Mutating a minibinder against a Fido domain-containing protein

The target was a Fido domain-containing protein from Actinomycetota, possibly one domain of it: MIADEYAIDPRRYAKVLREQHSSRMKGGIYHLTQIVMAYNSNKIEGSQLSSEQTRYIYETRTIAGDDVNVDDIIETVNHFQAFDEMLDQVDEPITAQTMKSCHRTLKHGTADARQDWFAIGDWKRLANAIGDVQTTAPAKVELKITQLLRSVPETMSFEDIVDFHHRFERIHPFQDGNGRVGRLLMFQQCLRNGIMPFVVLDAQKQFYYRGLSEYDDEPGFLRDTFRSFQDAYYDRFAPFVEVLPASGKYT

The starting design was a 64-residue minibinder: SEEELEEERRLQYRRLLNEMYAINEELIAKGATEEELNEAFEKFFKKIKEEFKADPFAKDYFKF

In silico complex, binder last:
């Protein structure tokens, strides 16, 4: 399975996911991916919401529990919208405007978005870092993003997608929210290129962070971390996307 | 072939990653702190590096 190909074509996953999005179907791969991705991707970035609270917000537009941070709720709802916008654009090339629009959606209405220095929907204005790793200086972001986008082949391999994600995160073009933007772009690139999509799991974020930090010297660690997430996604949703008989009248 | 042997070792490594992922989920469910999770991760990663250190294909895969 891992070495050769998934038994169910990844394009089948993409097709069913996009069809269920268009029909607003509940309980399928689209519904569950929305919840799982918003929960994990926000949790990696410090959200205090549980998986169950994320599910309640998606399914009911309500929240359970006391002492919930308002920005955590806002960022959860924003992630649902950004995921939908990503799905609507799968057939379009990723551009600098794609990145900026995604960032604007993700951070809209948050406390940070009201600060002048935050630059919602635009490149960062102040230097930032990823641990000890220096990222691209604000003045160089536009050039580096342009170079990154020009390097994208017409058809991306899995390795091309992982490389793009690492390079995007090393540029770190936004003041904050880079991880979530990058993970949404990576999901989109998988769907566009017929590659099994995946969710970066918060429970395994140390492997993700180590893979990013060591990528220049040891790219295989990030690649295999992501392949394990692909396997988990495949196995989780295989029952939801199995091929129907040729008479297949569930369109 | 050497390519088949490298792929087998890569699959073994990925299987070990999945085992550690399950351990992490168990630790989180039991209320492990961030420091405890980092300690478990570093111990796991060190063990993997030691077990793969002499393997010629793992040497190219992990920097030793």
């Amino acid at each position: 399975m891992i070495a050769d190909e998934y038994a169910i074509d990844p394009r089948r996953y993409a097709k069913v996911l996009r069809e269920q999005h268009s029909s607003r179907m509940k309980g399928g791969i689209y519904h569950l991916t929305q919840i799982v991705m918003a929960y994990n991707s926000n949790k990696i970035e410090g959200s205090q919401l549980s998986s169950e609270q994320t599910r309640y917000i998606y399914e009911t537009r309500t929240i359970a529990g006391d002492d919930v941070n308002v920005d955590d709720i806002i960022e959860t709802v924003n992630h649902f919208q950004a995921f939908d916008e990503m799905l609507d654009q799968v057939d379009e090339p990723i551009t600098a405007q794609t990145m900026k629009s995604c960032h604007r959606t993700l951070k809209h209405g948050t406390a940070d978005a009201r600060q002048d220095w935050f630059a919602i929907g635009d490149w960062k204005r102040l230097a930032n870092a990823i641990g000890d790793v220096q990222t691209t200086a604000p003045a160089k972001v536009e050039l580096k993003i342009t170079q990154l986008l020009r390097s994208v082949p017409e058809t991306m391999s899995f390795e091309d997608i992982v490389d793009f994600h690492h390079r995007f995160e090393r540029i770190h073009p936004f003041q904050d929210g880079n991880g979530r933007v990058g993970r949404l772009l990576m999901f989109q690139q998988c769907l566009r290129n017929g590659i099994m999509p995946f969710v970066v799991l918060d429970a395994q974020k140390q492997f993700y962070y180590r893979g990013l930090s060591e990528y220049d010297d040891e790219p295989g660690f990030l690649r295999d971390t992501f392949r394990s997430f692909q396997d988990a996604y495949y196995d989780r949703f295989a029952p939801f996307v199995e091929v129907l008989p040729a008479s297949g009248k569930y369109t | 072939s050497e390519e088949e042997l490298e792929e087998e070792r890569r699959l073994q490594y990925r299987r070990l990653l999945n085992e550690m992922y399950a351990i992490n989920e168990e630790l989180i469910a039991k209320g492990a702190t961030e420091e405890e999770l980092n300690e478990a991760f570093e111990k796991f990663f060190k063990k993997i590096k030691e077990e793969f250190k002499a393997d010629p294909f793992a040497k190219d895969y992990f920097k030793f």

The site was a mostly helical patch of the target, with aromatic F207 and F221, polar Q204 and Q206, and charged residues including R210, D224 and R227. The binder covered it with two helices and a C-terminal loop. All structures and outcomes here were computed, and none was measured experimentally. Residues numbered above 200 are the target's, and the rest are the binder's unless stated otherwise. Each mutant was compared with the baseline, meaning the best design up to that point.

R10E, in helix 1, lowered predicted affinity. R10 had formed a salt bridge with D224, although it also sat near the positive R227. The mutant could not be placed on the target with confidence, so its contacts were unknown, but replacing the attraction to D224 with repulsion was a plausible cause.

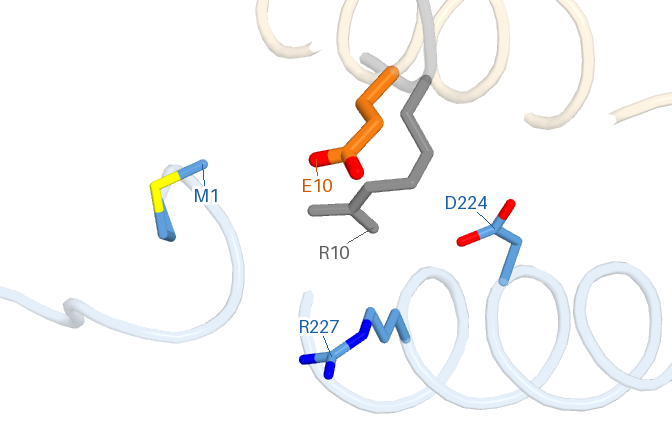
R10E near target M1, D224 and R227, with the old side chain in gray, the new one in orange and target residues in blue. Throughout, dashed lines are the polar contacts of just the one model drawn; a bond that most other predictions lack is treated as absent in the text.

I28K, farther along the same helix, came out behind in the prediction. I28 had rested against A203, and the lysine version gave no reliable binding mode. A charged side chain probably suited that small nonpolar contact less well. The starting design remained the baseline.

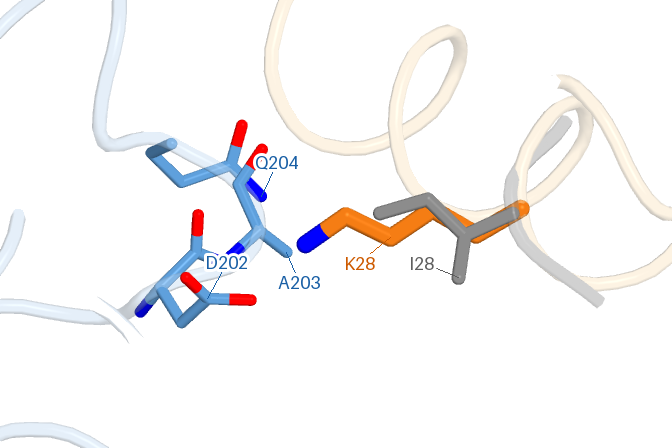
I28K overlaid on the earlier pose, beside target D202, A203 and Q204.

Y21E, also in helix 1, greatly improved predicted binding. Tyrosine had lain against Q204, F207, S228 and F229, with a backbone hydrogen bond to Q204. Glutamate touched A203 and hydrogen-bonded to Q204, and the binder shifted. R10 gained a salt bridge to target E5, a hydrogen bond to target Y6 and packing against R227, while R14 lost R227 and D231, and L17 left D224. The smaller polar residue may have let the whole helix settle more favorably. This mutant became the baseline.

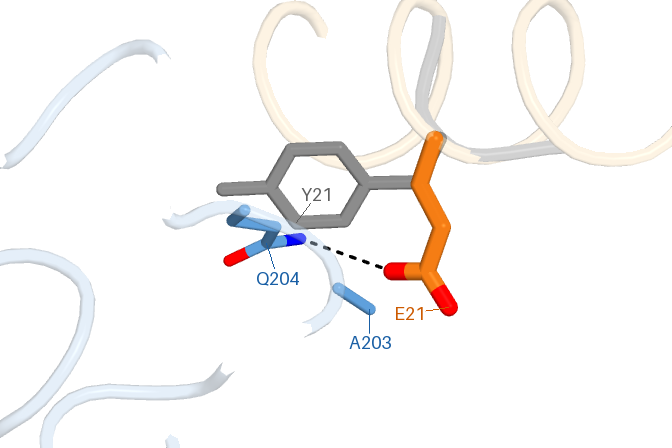
Y21E beside target A203 and Q204, with the old binder overlaid on the new pose.

The predicted effect of Y13F was strongly negative. Y13, in helix 1, had packed against F221, D224 and T225 and hydrogen-bonded to T225. Phenylalanine kept that packing and even reached F207, but had no hydroxyl for the bond. The contacts of R14 with A232, N18 with Q204 and F44 with F207 also disappeared, suggesting that the hydroxyl helped seat the binder on this partly polar surface.

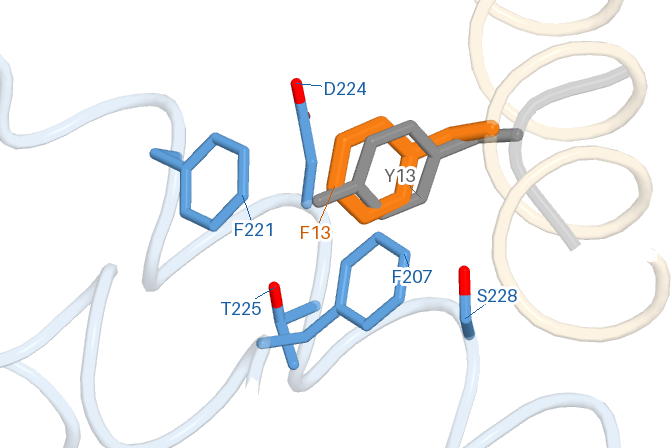
Y13F among target F207, F221, D224, T225 and S228.

The double mutant L17E and F45S fell far behind in the prediction. L17 had contacted Q204 and F207 from helix 1, and F45 had contacted R210 and F221 from helix 2. No dependable complex emerged. Stripping nonpolar cover from both target aromatics was a likely reason, though the cost could not be assigned to either mutation.

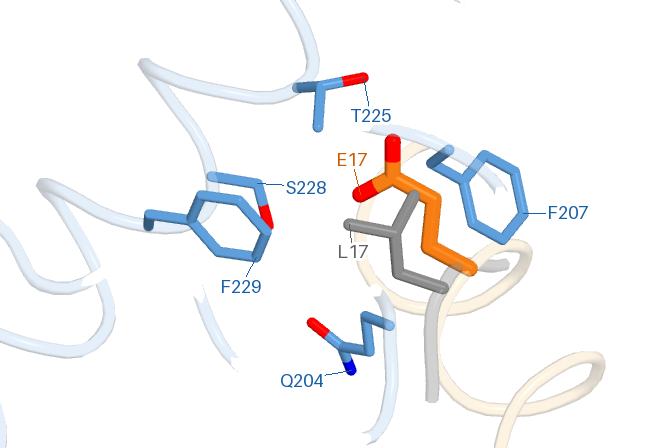
L17E overlaid on the earlier pose, with target Q204, F207, T225, S228 and F229.

E42L with F44H, both in helix 2, was computed to be highly unfavorable. Leucine could not keep the salt bridge from E42 to R210, and histidine offered a smaller, more polar ring where F44 had met F207. The mutant's placement was uncertain, and either change or both could have been responsible.

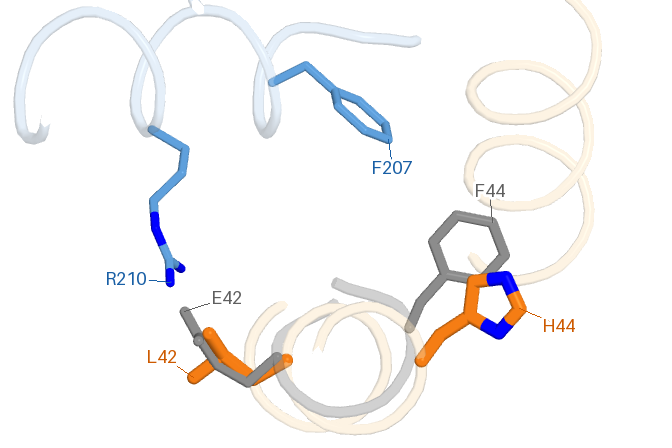
E42L and F44H overlaid on the earlier pose, near target F207 and R210.

With E21R, predicted affinity was much lower. Arginine gave up glutamate's contacts with A203 and Q204, reaching instead to L201 and A232 and hydrogen-bonding to S228. The binder shifted again: R14 regained R227 and D231, R10 lost target E5 and Y6, and binder E6 came near the similarly charged E218. This partly reversed the rearrangement seen with Y21E, so bulky residues at position 21 seemed to favor a poorer pose. Glutamate stayed.

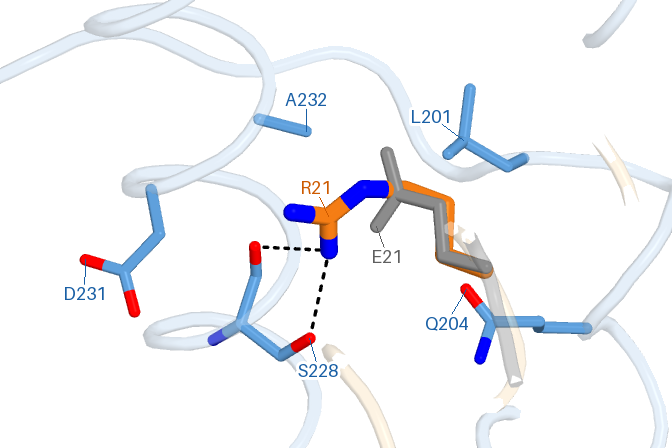
E21R with target L201, Q204, S228, D231 and A232, the old binder overlaid on the new pose.

N18V reduced predicted binding. The asparagine, in helix 1, had hydrogen-bonded to Q204, whereas valine made no consistent contact with the target. R10 also lost its bond to target Y6, and R14 its contact with A232. Valine's side chain cannot form hydrogen bonds, which probably made it a poorer neighbor for the glutamine.

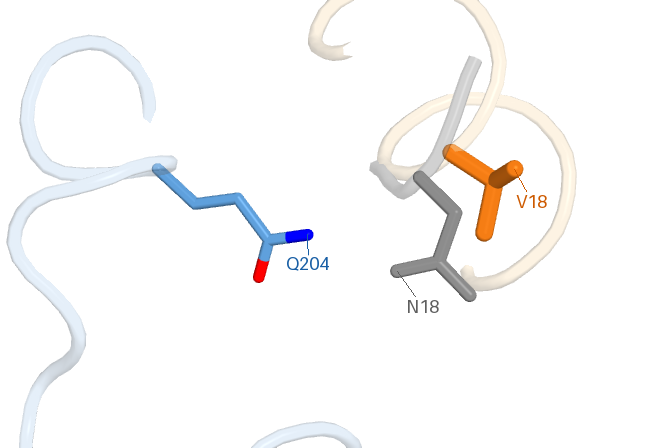
N18V next to target Q204.

L16Y together with F52I had a positive predicted effect. Position 16, in helix 1, only grazed F207 before and after. In helix 2, F52 had lacked a persistent target contact, while I52 packed against F221. Elsewhere, R14 reached S228, F45 reached F207, and K49 traded its proximity to R210 for a salt bridge with E218. Better packing and charge pairing may have explained the gain, but neither mutation was tested alone. Both were carried into the new baseline.

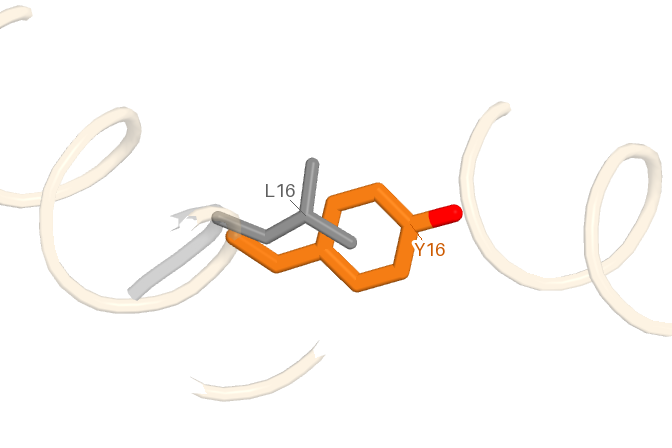
L16Y, with no target residue close enough to be drawn.

F45Q came out behind this baseline in the prediction. The phenylalanine had spanned F207, R210 and F221, whereas glutamine only brushed F207 and R210. I48 also lost F207, and K49 lost its salt bridges to E214 and E218. The neutral amide apparently gave up the ring's packing without supplying anything in exchange.

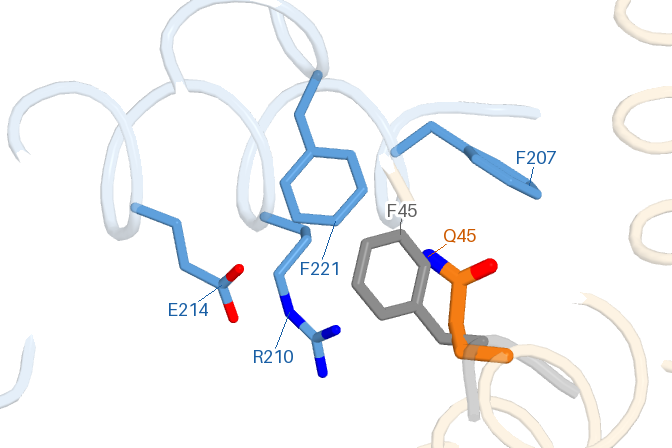
F45Q among target F207, R210, E214 and F221.

E3P left predicted binding essentially unchanged. Neither residue made a lasting target contact, and proline is often tolerated in the first turn of a helix. The bond from Y13 to T225 was lost without evident cost, so that bond alone may not have explained the Y13F result. The mutation was not kept.

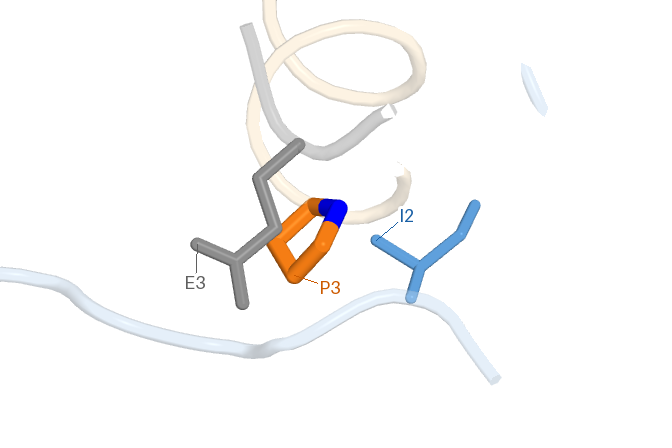
E3P near target I2.

N24K sharply reduced predicted binding. N24, in helix 1, had hydrogen-bonded to Q206. Lysine also bonded to Q206 and added a bond to the backbone of A203, but R14 lost S228, N18 lost Q204 and K63 lost its packing against D217. The local contacts did not explain the drop; accommodating the longer, charged side chain may have disturbed the rest of the interface.

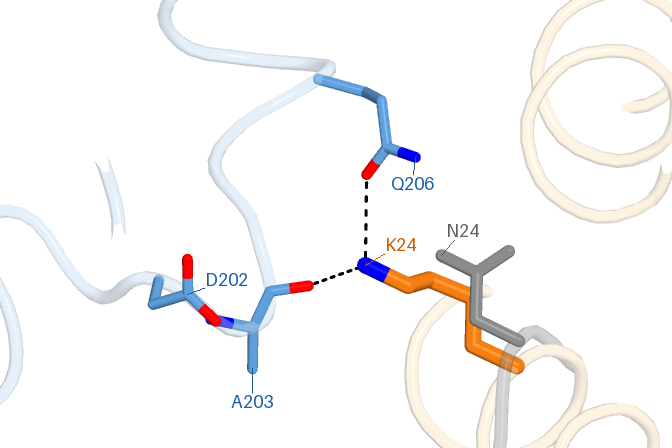
N24K beside target D202, A203 and Q206.

Combining N24Q and F44W gave a much lower predicted affinity. N24 had bonded to Q206 and F44 had leaned on F207, and the mutant had no trustworthy pose. Each mutation kept the general chemistry while adding bulk, so crowding was a reasonable guess, although their effects could not be separated.

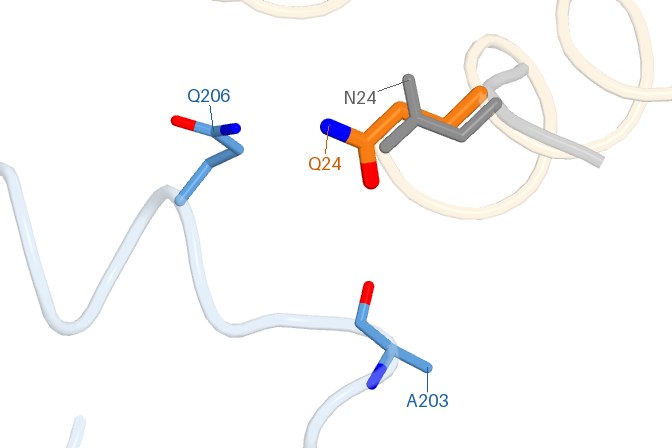
N24Q overlaid on the earlier pose, near target A203 and Q206.

F45D came out about level with the baseline in the prediction. Aspartate lost the ring's contacts with F207 and F221 and sat near the negative E214, but stayed against R210 and formed a salt bridge with it. Y13 gained hydrogen bonds to R210 and the F221 backbone. Meanwhile, the salt bridges from E42 to R210 and K49 to E218 vanished, K49 approached R210, and I52 left F221. The new polar bonds apparently offset these losses, compensation that glutamine had not provided. The baseline kept F45.

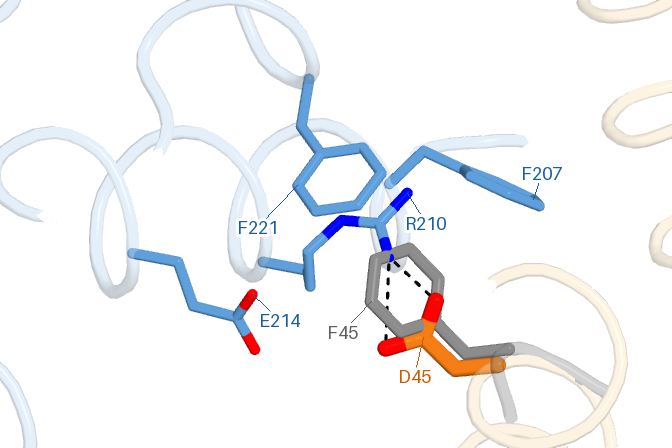
F45D among target F207, R210, E214 and F221.

F41L was computed to be very unfavorable. From helix 2, F41 had packed against Q206, F207 and R210, and with leucine the binder found no convincing position. Being hydrophobic was evidently not enough here, perhaps because spanning those residues took a broad, flat ring.

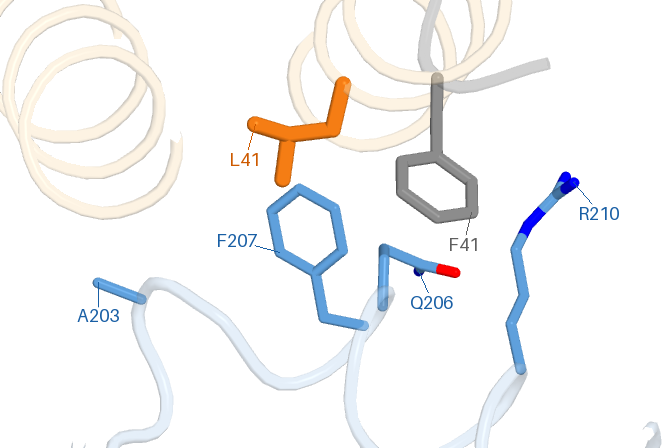
F41L with target A203, Q206, F207 and R210.

Predicted affinity was higher with D55S, in the loop after helix 2. Neither aspartate nor serine consistently touched the target, but Y13 gained a hydrogen bond to the backbone of F221, and K63 gained one to the backbone of D216. The effect was presumably indirect, through a change in loop shape or less negative charge near an acidic stretch of the target. This mutant became the baseline.

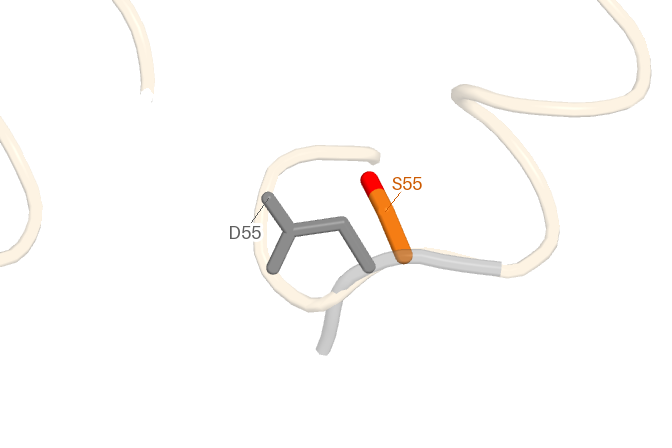
D55S, with no target residue near enough to be shown.

I48D had a large negative predicted effect. I48, in helix 2, had sat against F207, and the mutant could not be modelled reliably on the target. Aspartate probably removed nonpolar packing and put a charge where it would have to shed water beside an aromatic ring.

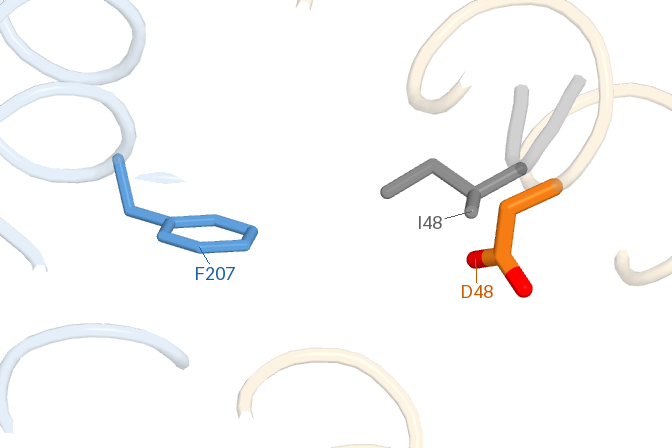
I48D next to target F207.

The best design overall carried L16Y, Y21E, F52I and D55S, and came out far ahead of the start in the prediction, with a confidently modelled interface. Its sequence was: SEEELEEERRLQYRRYLNEMEAINEELIAKGATEEELNEAFEKFFKKIKEEIKASPFAKDYFKF

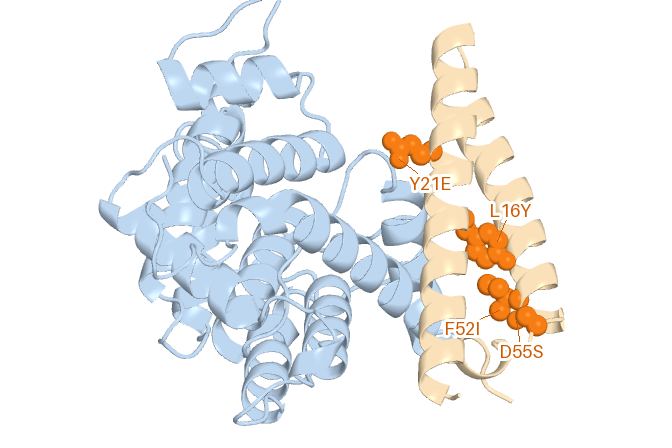
The final complex, with the target in pale blue, the binder in pale orange and side chains that differ from the start as orange spheres.

Taken together, the predictions favored a binder that covered target F207 and F221 with nonpolar side chains, supplied here by L17, M20, F41, F44, F45, I48 and I52. The clearest evidence was for an aromatic ring at 41 and a hydrophobic residue at 48, since L17 and F44 were changed only in double mutants and M20 was never varied. Position 45 accepted either phenylalanine or an aspartate paired with R210, but fared worse with glutamine.

Around that core, the predictions favored tyrosine at 13, arginine at 10 near the target's acidic residues, asparagine at 18 and glutamate at 21 facing Q204, and asparagine at 24 facing Q206. They also favored Y16 and I52 as a pair, and serine at loop position 55. The changes to avoid were bulky residues at 21, lysine at 24 or 28, an acidic residue at 10 or 48, valine at 18, and removal of the hydroxyl at 13 or the ring at 41.